# Interface edits to a nanobody against a post-transcriptional regulator

The surface this nanobody covers lies on a post-transcriptional regulator from the Terrabacteria group, whose sequence here may be a single domain. It combines an extended segment near the N-terminus, nonpolar and charged helical side chains, a central loop and an aromatic loop near the C-terminus. All structures and effects described here are computed, and none is measured.

Target sequence: MDFEFSSKEELYQRVKPALRAKAMELKRLGYSHIKENDVWNYLIETKWCKAHDLMLSDIVNDILRANNEKIDMYLKEKLNGDRTQYFDKNLEIL

Starting nanobody: QVQLVESGGGLVQVGGSLRLSCVVSGSIPGILSIGWYRQAPGKRREMVADIFLSAVRFYAGSVKGRFTISRDNAKKTSYLQMNNVKPEDTGVYYCRLASYGDYWGQGTQVTVSS

Computed backbone of the complex, before any changes:
Amino acid sequence: MDFEFSSKEELYQRVKPALRAKAMELKRLGYSHIKENDVWNYLIETKWCKAHDLMLSDIVNDILRANNEKIDMYLKEKLNGDRTQYFDKNLEIL
Amino acid sequence: QVQLVESGGGLVQVGGSLRLSCVVSGSIPGILSIGWYRQAPGKRREMVADIFLSAVRFYAGSVKGRFTISRDNAKKTSYLQMNNVKPEDTGVYYCRLASYGDYWGQGTQVTVSS
């Protein structure tokens, strides 16, 4: 099912409740340094850019079910500069 | 090596229709978006339509309801169907593929005449 939006910000508002819920889970489990945009960027770069036929429900489920340790590893690699091939210019939704 | 080749540009009368095509060749490890941008003389290049994450579509407000973006994954082709064109739609239309970097086509001229 394709969705039409005027901007990436509009898409973000549609999925924001899921991102907020995930961020609260991360904080509760000791990952308070991982923010909503980190979850979003992790999923785009590691999964969604390679996906086909994504639906909004897939996006929501992926946010809620994302592996916390893998997100933490992704963020550490990005902050340490161990990976230089990021979609930095194209991940500016949040 | 990634190449984007646009086609379908030309002269079209006000209220008419035109279909632009963008064929992507080469190998890319991942695609964030594929879409269409346009530039009129003396103006900045602006987004017209974009398919984000293989499913989510964005349209500029000035073209919403008149233009339709689509993608044929088997043919590695993106289409821009332009209906009810206006003089303001005149410009060079560029195909853009966003991945780890930005890739652009050469552009195809669209001229809307009275």

Residues are numbered sequentially along each chain, not by an antibody scheme. At the start, the binder's CDR2 pairs backbone to backbone with target F3 and F5 and packs against target K8, L11 and W48. CDR1 reaches target C49, and CDR3 meets target Q85, Y86 and F87. Every edit is to the binder, and each mutant is built on and compared with the incumbent, the best design so far.

## A55Y and Y100F

Binder A55 in CDR2 rests against target L54, and Y100 in CDR3 lies on target Q85, Y86 and F87. The binder with A55Y and Y100F is predicted to be a weaker hit than the incumbent, here the starting design.

The mutant cannot be placed reliably on the target, so its contacts are unknown. Added bulk at 55 or the missing hydroxyl at 100 could be responsible.

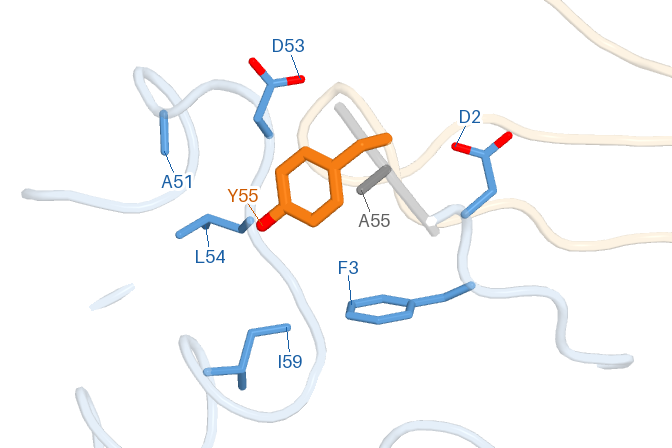
A55Y, with the old side chain in gray, the new one in orange, and target residues including A51, D53 and L54 in blue. In every panel, a dashed line is a polar contact in that particular model; only those that persist from model to model count as bonds in the text.

## A98D

Binder A98 in CDR3 only grazes target N90. Our calculations indicate that A98D disfavors complex formation relative to the incumbent.

No dependable binding geometry emerges. One possibility is that the short aspartate pays to shed water without reaching a positive partner.

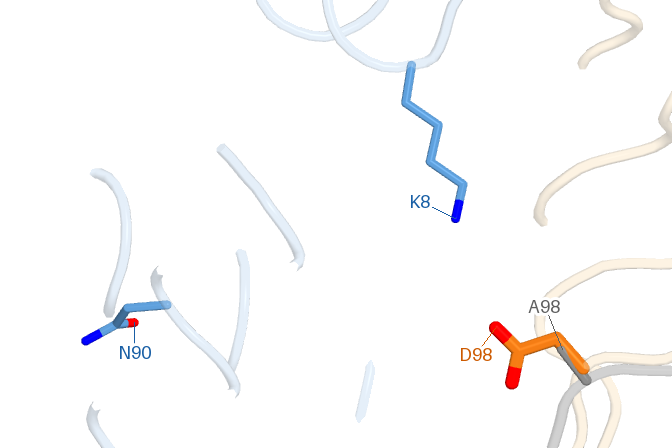
A98D near target K8 and N90.

## G30I, S54R and V56I

Binder G30 in CDR1 brushes target C49. In CDR2, S54 hydrogen-bonds to the backbone of target A51, and V56 packs against target F5 and L11. The triple mutant's affinity is estimated to be higher than the incumbent's, and all three edits carry forward.

I30 lies against target C49 and F87, R54 bonds to the target C49 backbone, and I56 adds target I59 to its neighbors. Greater nonpolar burial plausibly outweighs two losses: binder I31's backbone bond to target C49 and binder R57's salt bridge to target D2. No single edit can be credited.

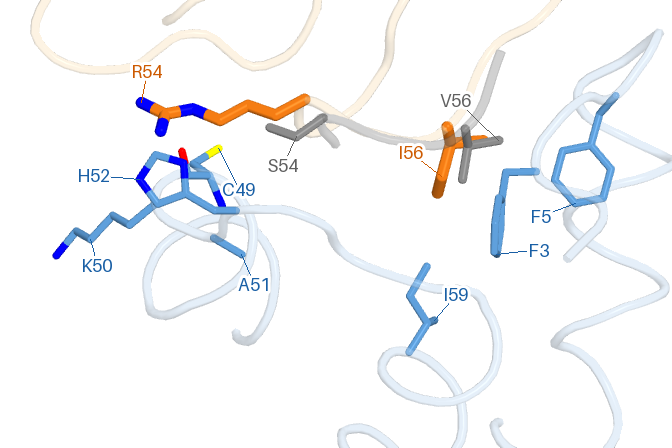
V56I and S54R among target residues including F3, F5, C49, A51 and I59.

## L32V and A55S

In the incumbent, binder L32 in CDR1 contacts target I44, and A55 still rests on target L54. Applied together, L32V and A55S are predicted to be beneficial for binding, and this mutant becomes the incumbent.

V32 still reaches target I44, while S55 only skims target D53 and L54. Binder R54 gains target K50 and Y100 gains target E45, but several contacts lapse, including binder Y59's backbone bond to target F5. These exchanges do not clearly explain the gain.

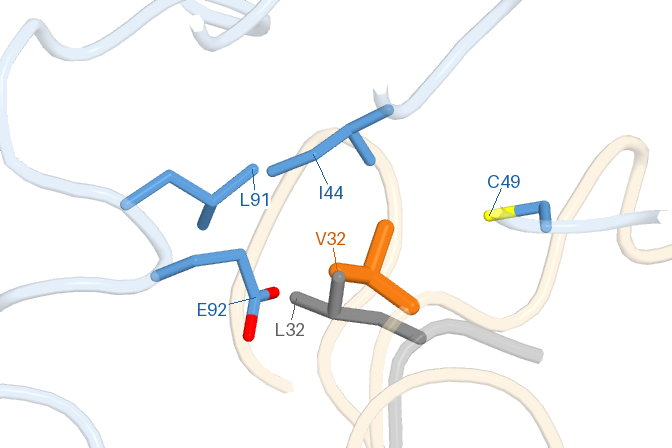
L32V with target I44, C49, L91 and E92.

## F58M and A98E

Binder F58 in CDR2 covers target F5 through K8 and L11, while A98 has no persistent partner. The expected effect of F58M with A98E on affinity is beneficial, and both edits are kept.

E98 forms a salt bridge with target K8, and M58 retains target F5, S7 and K8. Binder V32 gains target F87, and Y59 recovers its backbone bond. Glutamate is one methylene longer than aspartate and may reach a lysine that A98D could not, although the different background and the edit at 58 prevent a clean comparison.

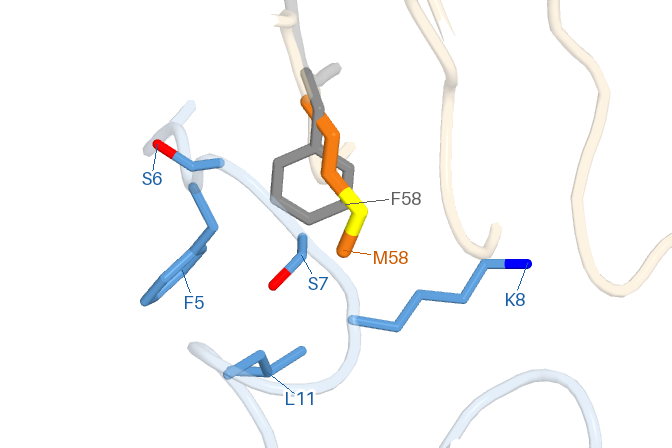
F58M beside target F5, S6, S7, K8 and L11.

## I30L and Y100E

Binder I30 contacts target C49 and F87. Y100 hydrogen-bonds to target E45 and packs against E45, Y86 and F87. The binder with I30L and Y100E is modelled as a weaker hit than the incumbent.

The binder shifts position, L30 trades target F87 for E45, and E100 finds no lasting partner. Binder V32 also leaves target F87. Repulsion between the new carboxylate and target E45 may contribute.

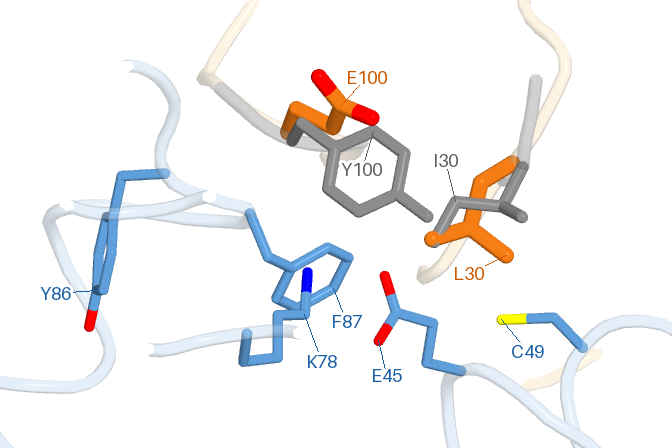
Y100E and I30L with target residues including E45, C49, Y86 and F87.

## R57Y and E98D

Binder R57 in CDR2 makes backbone hydrogen bonds with target F3 and F5, and E98 pairs with target K8. Our calculations indicate that R57Y with E98D disfavors complex formation.

Y57 keeps both backbone bonds and leans on target D2, but D98 loses the salt bridge and merely brushes target N90. The binder's V32 contact with target F87 and Y100 bond to target E45 also disappear. As with A98D, aspartate may be too short.

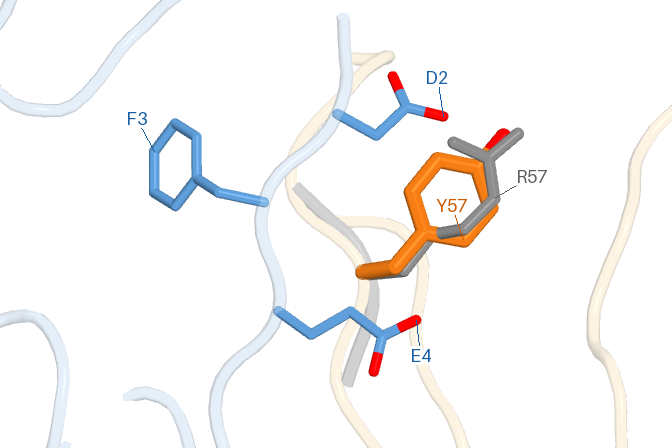
R57Y beside target D2, F3 and E4.

## R57K and S99F

These edits replace binder R57, backbone-paired with target F3 and F5, and S99 in CDR3, which lightly touches target F87. The mutant's affinity is estimated to be far lower than the incumbent's.

K57 keeps only the bond to target F5, F99 makes no stable contact, and binder V32 loses target F87. Positive charge at 57 is preserved, so arginine's shape may matter, or the phenyl ring may disturb CDR3.

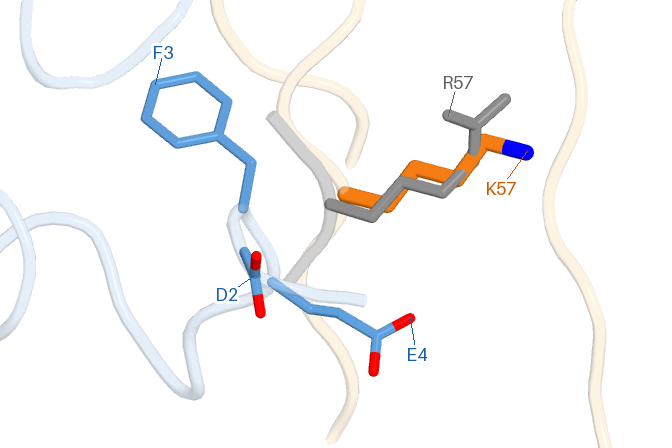
R57K beside target D2, F3 and E4.

## R54Y and Y59N

Binder R54 bonds to the target C49 backbone and lies along target K50. Y59 in CDR2 packs on target E4 and pairs with the target F5 backbone. Applied to this binder, R54Y and Y59N are predicted to be detrimental to binding.

Y54 bonds to target H52 instead, while N59 keeps the backbone pairing and bonds to target E4. Binder F52 loses target K8, and L53 loses target C49. The new polar contacts apparently do not repay the lost packing and C49 bond.

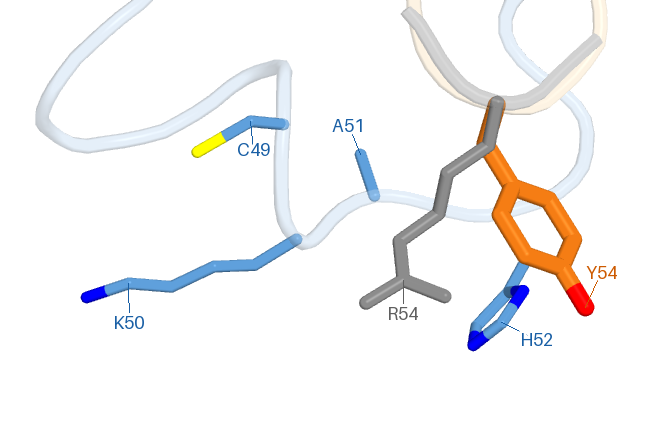
R54Y with target C49, K50, A51 and H52.

## R57F and S99F

Phenylalanines replace both the backbone-paired binder R57 and binder S99, at the edge of target F87. The expected effect on affinity is strongly detrimental.

F57 bonds only to target F5, F99 again lacks a partner, and binder V32 loses target F87. Two large losses now share S99F despite different chemistry at 57, which casts suspicion on bulk at 99 without isolating it.

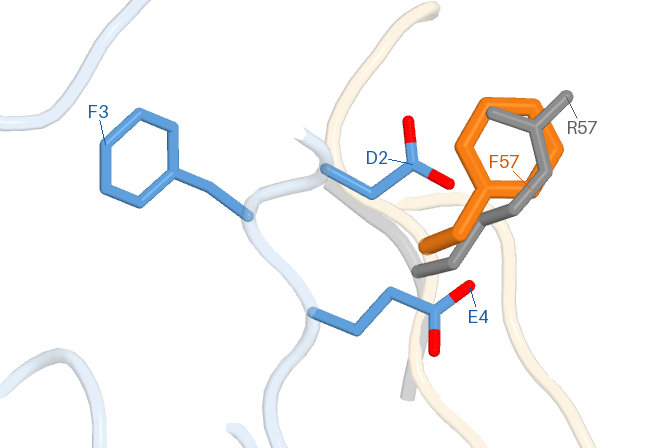
R57F beside target D2, F3 and E4.

## S55H and I56M

Binder S55 sits loosely beside target F3, D53 and L54, while I56 packs against target F3, F5 and L11. The binder with S55H and I56M is predicted to be a much weaker hit than the incumbent.

H55 contacts target H52 through L54 and bonds to the D53 and L54 backbone. M56 keeps target F3 but exchanges F5 and L11 for L54 and I59. Binder V32 loses target F87, and Y100 loses target Y86. The local gains may come at the cost of the wider nonpolar fit.

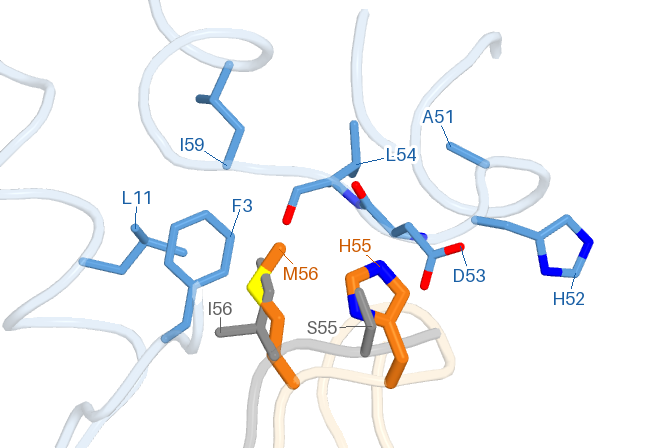
I56M and S55H among target residues including F3, L11, H52, D53, L54 and I59.

## R96D, Y100L and G101Q

In CDR3, binder R96 sits near the like charge of target K8, Y100 engages target E45, Y86 and F87, and G101 has no regular partner. Our calculations indicate that the three edits strongly disfavor complex formation.

D96 gains no salt bridge, L100 retains only target Y86, and Q101 grazes target L94. Binder V32 loses target F87. Any relief of repulsion seems outweighed, perhaps by lost packing or by reduced loop flexibility without the glycine.

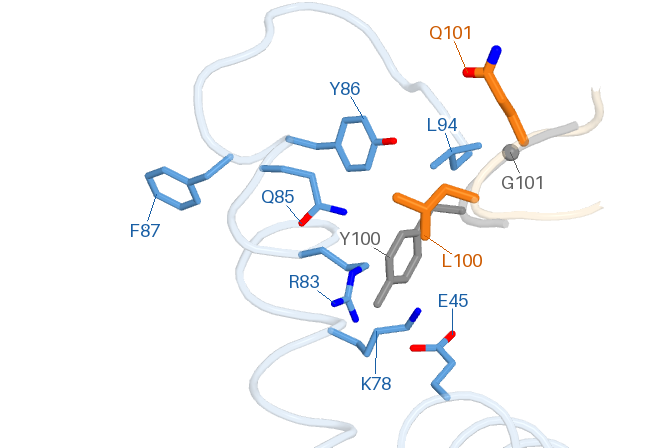
Y100L and G101Q with target residues including E45, Y86, F87 and L94.

## S99G and Y100I

Binder S99 skims target F87, next to Y100 and its contacts with target E45, Y86 and F87. The mutant's affinity is estimated to be close to that of the incumbent, which stays in place.

G99 brushes target Y86, and I100 makes no persistent contact. Tyrosine at 100 is therefore not indispensable. Compensation may come from a more flexible loop, or from binder R96 no longer lying near target K8.

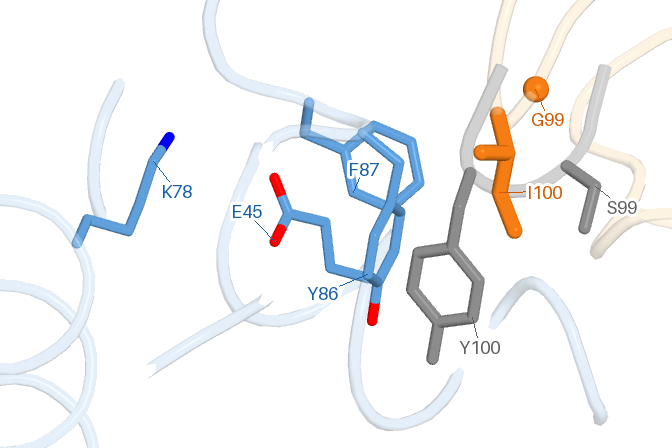
Y100I and S99G with target E45, K78, Y86 and F87.

## D50L, R57K and Y100F

Binder D50 in CDR2 is in marginal contact with target K8, R57 pairs with the N-terminal segment, and Y100 bonds to target E45. Applied together, the three edits are predicted to be detrimental to binding.

L50 has no stable partner, K57 loses its backbone bonds, and F100 keeps only target Y86. Binder S33 loses its hydrogen bond to target K8, V32 loses target F87, and I56 loses target F5. The cost probably reflects loosening across all three CDRs.

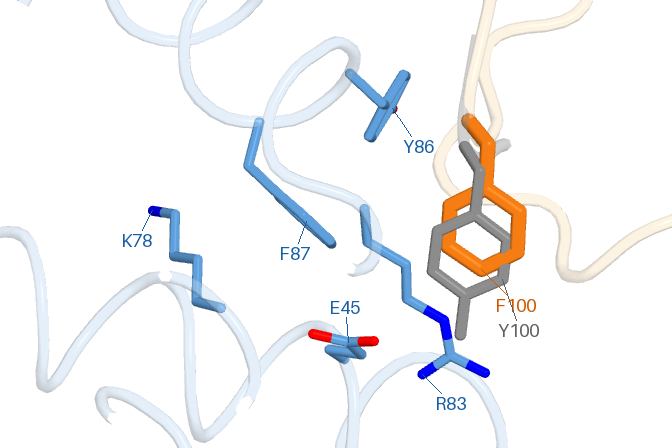
Y100F with target residues including E45, Y86 and F87.

## D50Q and R54Q

Binder D50 lies at the fringe of target K8, and R54 engages the target C49 backbone and K50. No appreciable effect on affinity is expected from D50Q with R54Q, and the incumbent is retained.

Q50 still grazes target K8, although binder S33 loses its bond there. Q54 preserves the C49 backbone bond and rests on target A51 and H52. Since tyrosine lost that bond, a flexible hydrogen-bond donor may matter more at 54 than charge.

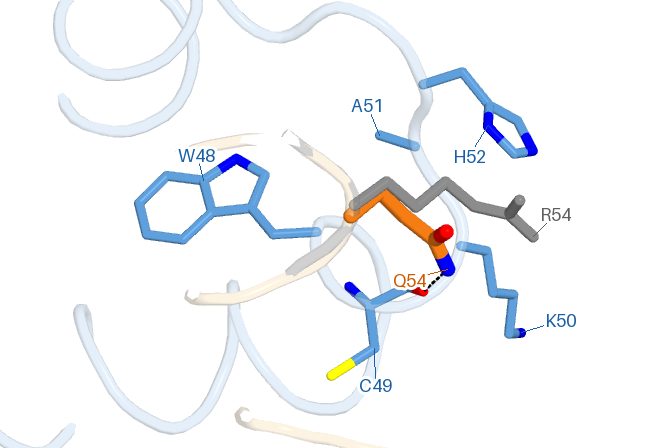
R54Q with target W48, C49, K50, A51 and H52.

## I31F

Binder I31 in CDR1 makes only glancing contact with target C49. The binder with I31F is predicted to be a stronger hit than the incumbent and replaces it.

F31 is just as peripheral. Binder M58 gains target L11, while L53, R54 and I56 each lose a packing contact. The gain belongs to this single edit, but the contacts do not account for it.

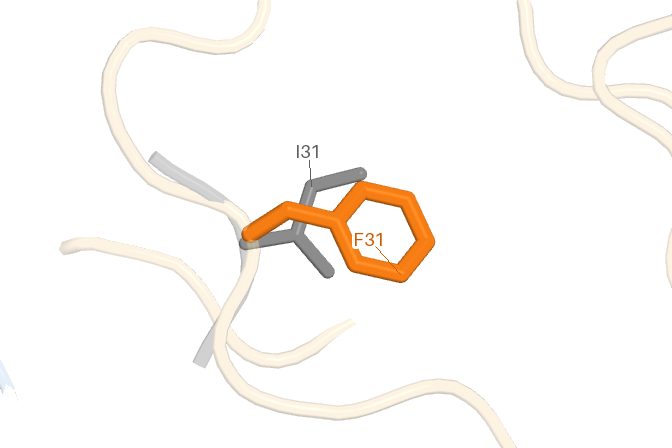
I31F, with no target residue close enough to be drawn.

## S33W and R57L

Binder S33 in CDR1 hydrogen-bonds to target K8, and R57 now pairs with the backbone of target F5 alone. Our calculations indicate that S33W with R57L strongly disfavors complex formation.

L57 keeps its backbone bond. W33 packs against target K8 and L11 without the hydrogen bond, while binder F52 loses target K8, and both I30 and V32 lose target F87. The indole may crowd an already occupied site, though R57L could contribute.

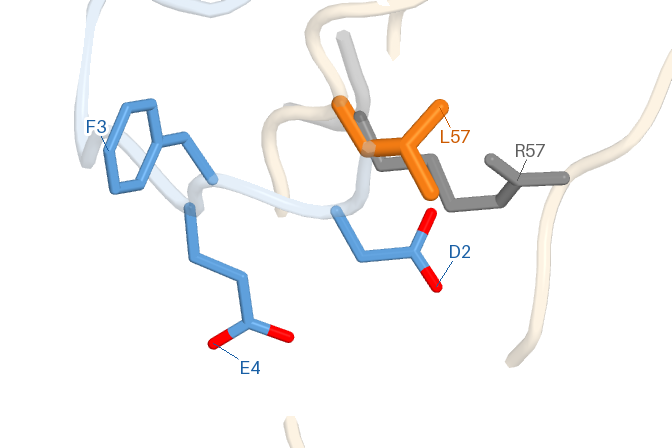
R57L beside target D2, F3 and E4.

## What the predictions favor on this target

The best design carries G30I, I31F, L32V, S54R, A55S, V56I, F58M and A98E. Its modelled interface is confident, and it is predicted to bind far better than the start.

Final nanobody: QVQLVESGGGLVQVGGSLRLSCVVSGSIPIFVSIGWYRQAPGKRREMVADIFLRSIRMYAGSVKGRFTISRDNAKKTSYLQMNNVKPEDTGVYYCRLESYGDYWGQGTQVTVSS

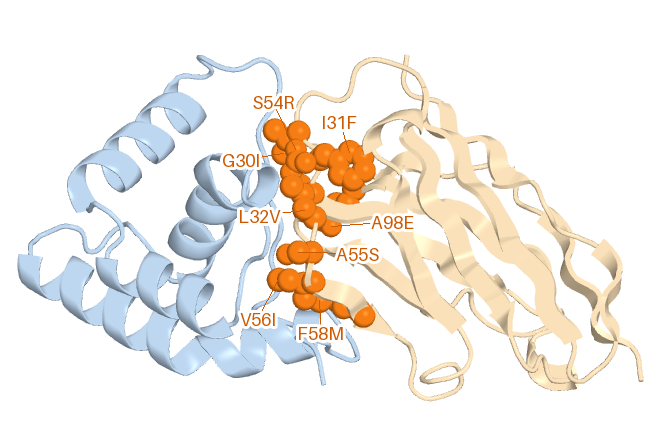
The final complex, with the target in pale blue, the binder in pale orange and side chains that differ from the start as orange spheres.

The predictions favor a nonpolar CDR2 core. Binder F52, I56 and M58 together cover target F3, F5, L11 and W40, L53 meets target I44 and W48, and the backbones of R57 and Y59 pair with target F5. In CDR1, branched I30 and V32 share target F87, and every mutant that loses the V32 contact is predicted to bind less well. Phenylalanine is favored at 31 for unclear reasons.

The preferred polar groups are glutamate at 98 for target K8 and K89, serine at 33 for target K8, a flexible donor at 54 for the target C49 backbone, and a small residue at 55. Tyrosine at 100 suits target E45 and the aromatic loop, although isoleucine is tolerated alongside G99.

The predictions argue against aspartate at 98. More tentatively, because these edits only appear in combinations, they argue against bulky rings at 33, 55 and 99, an acid at 100, and replacing R57.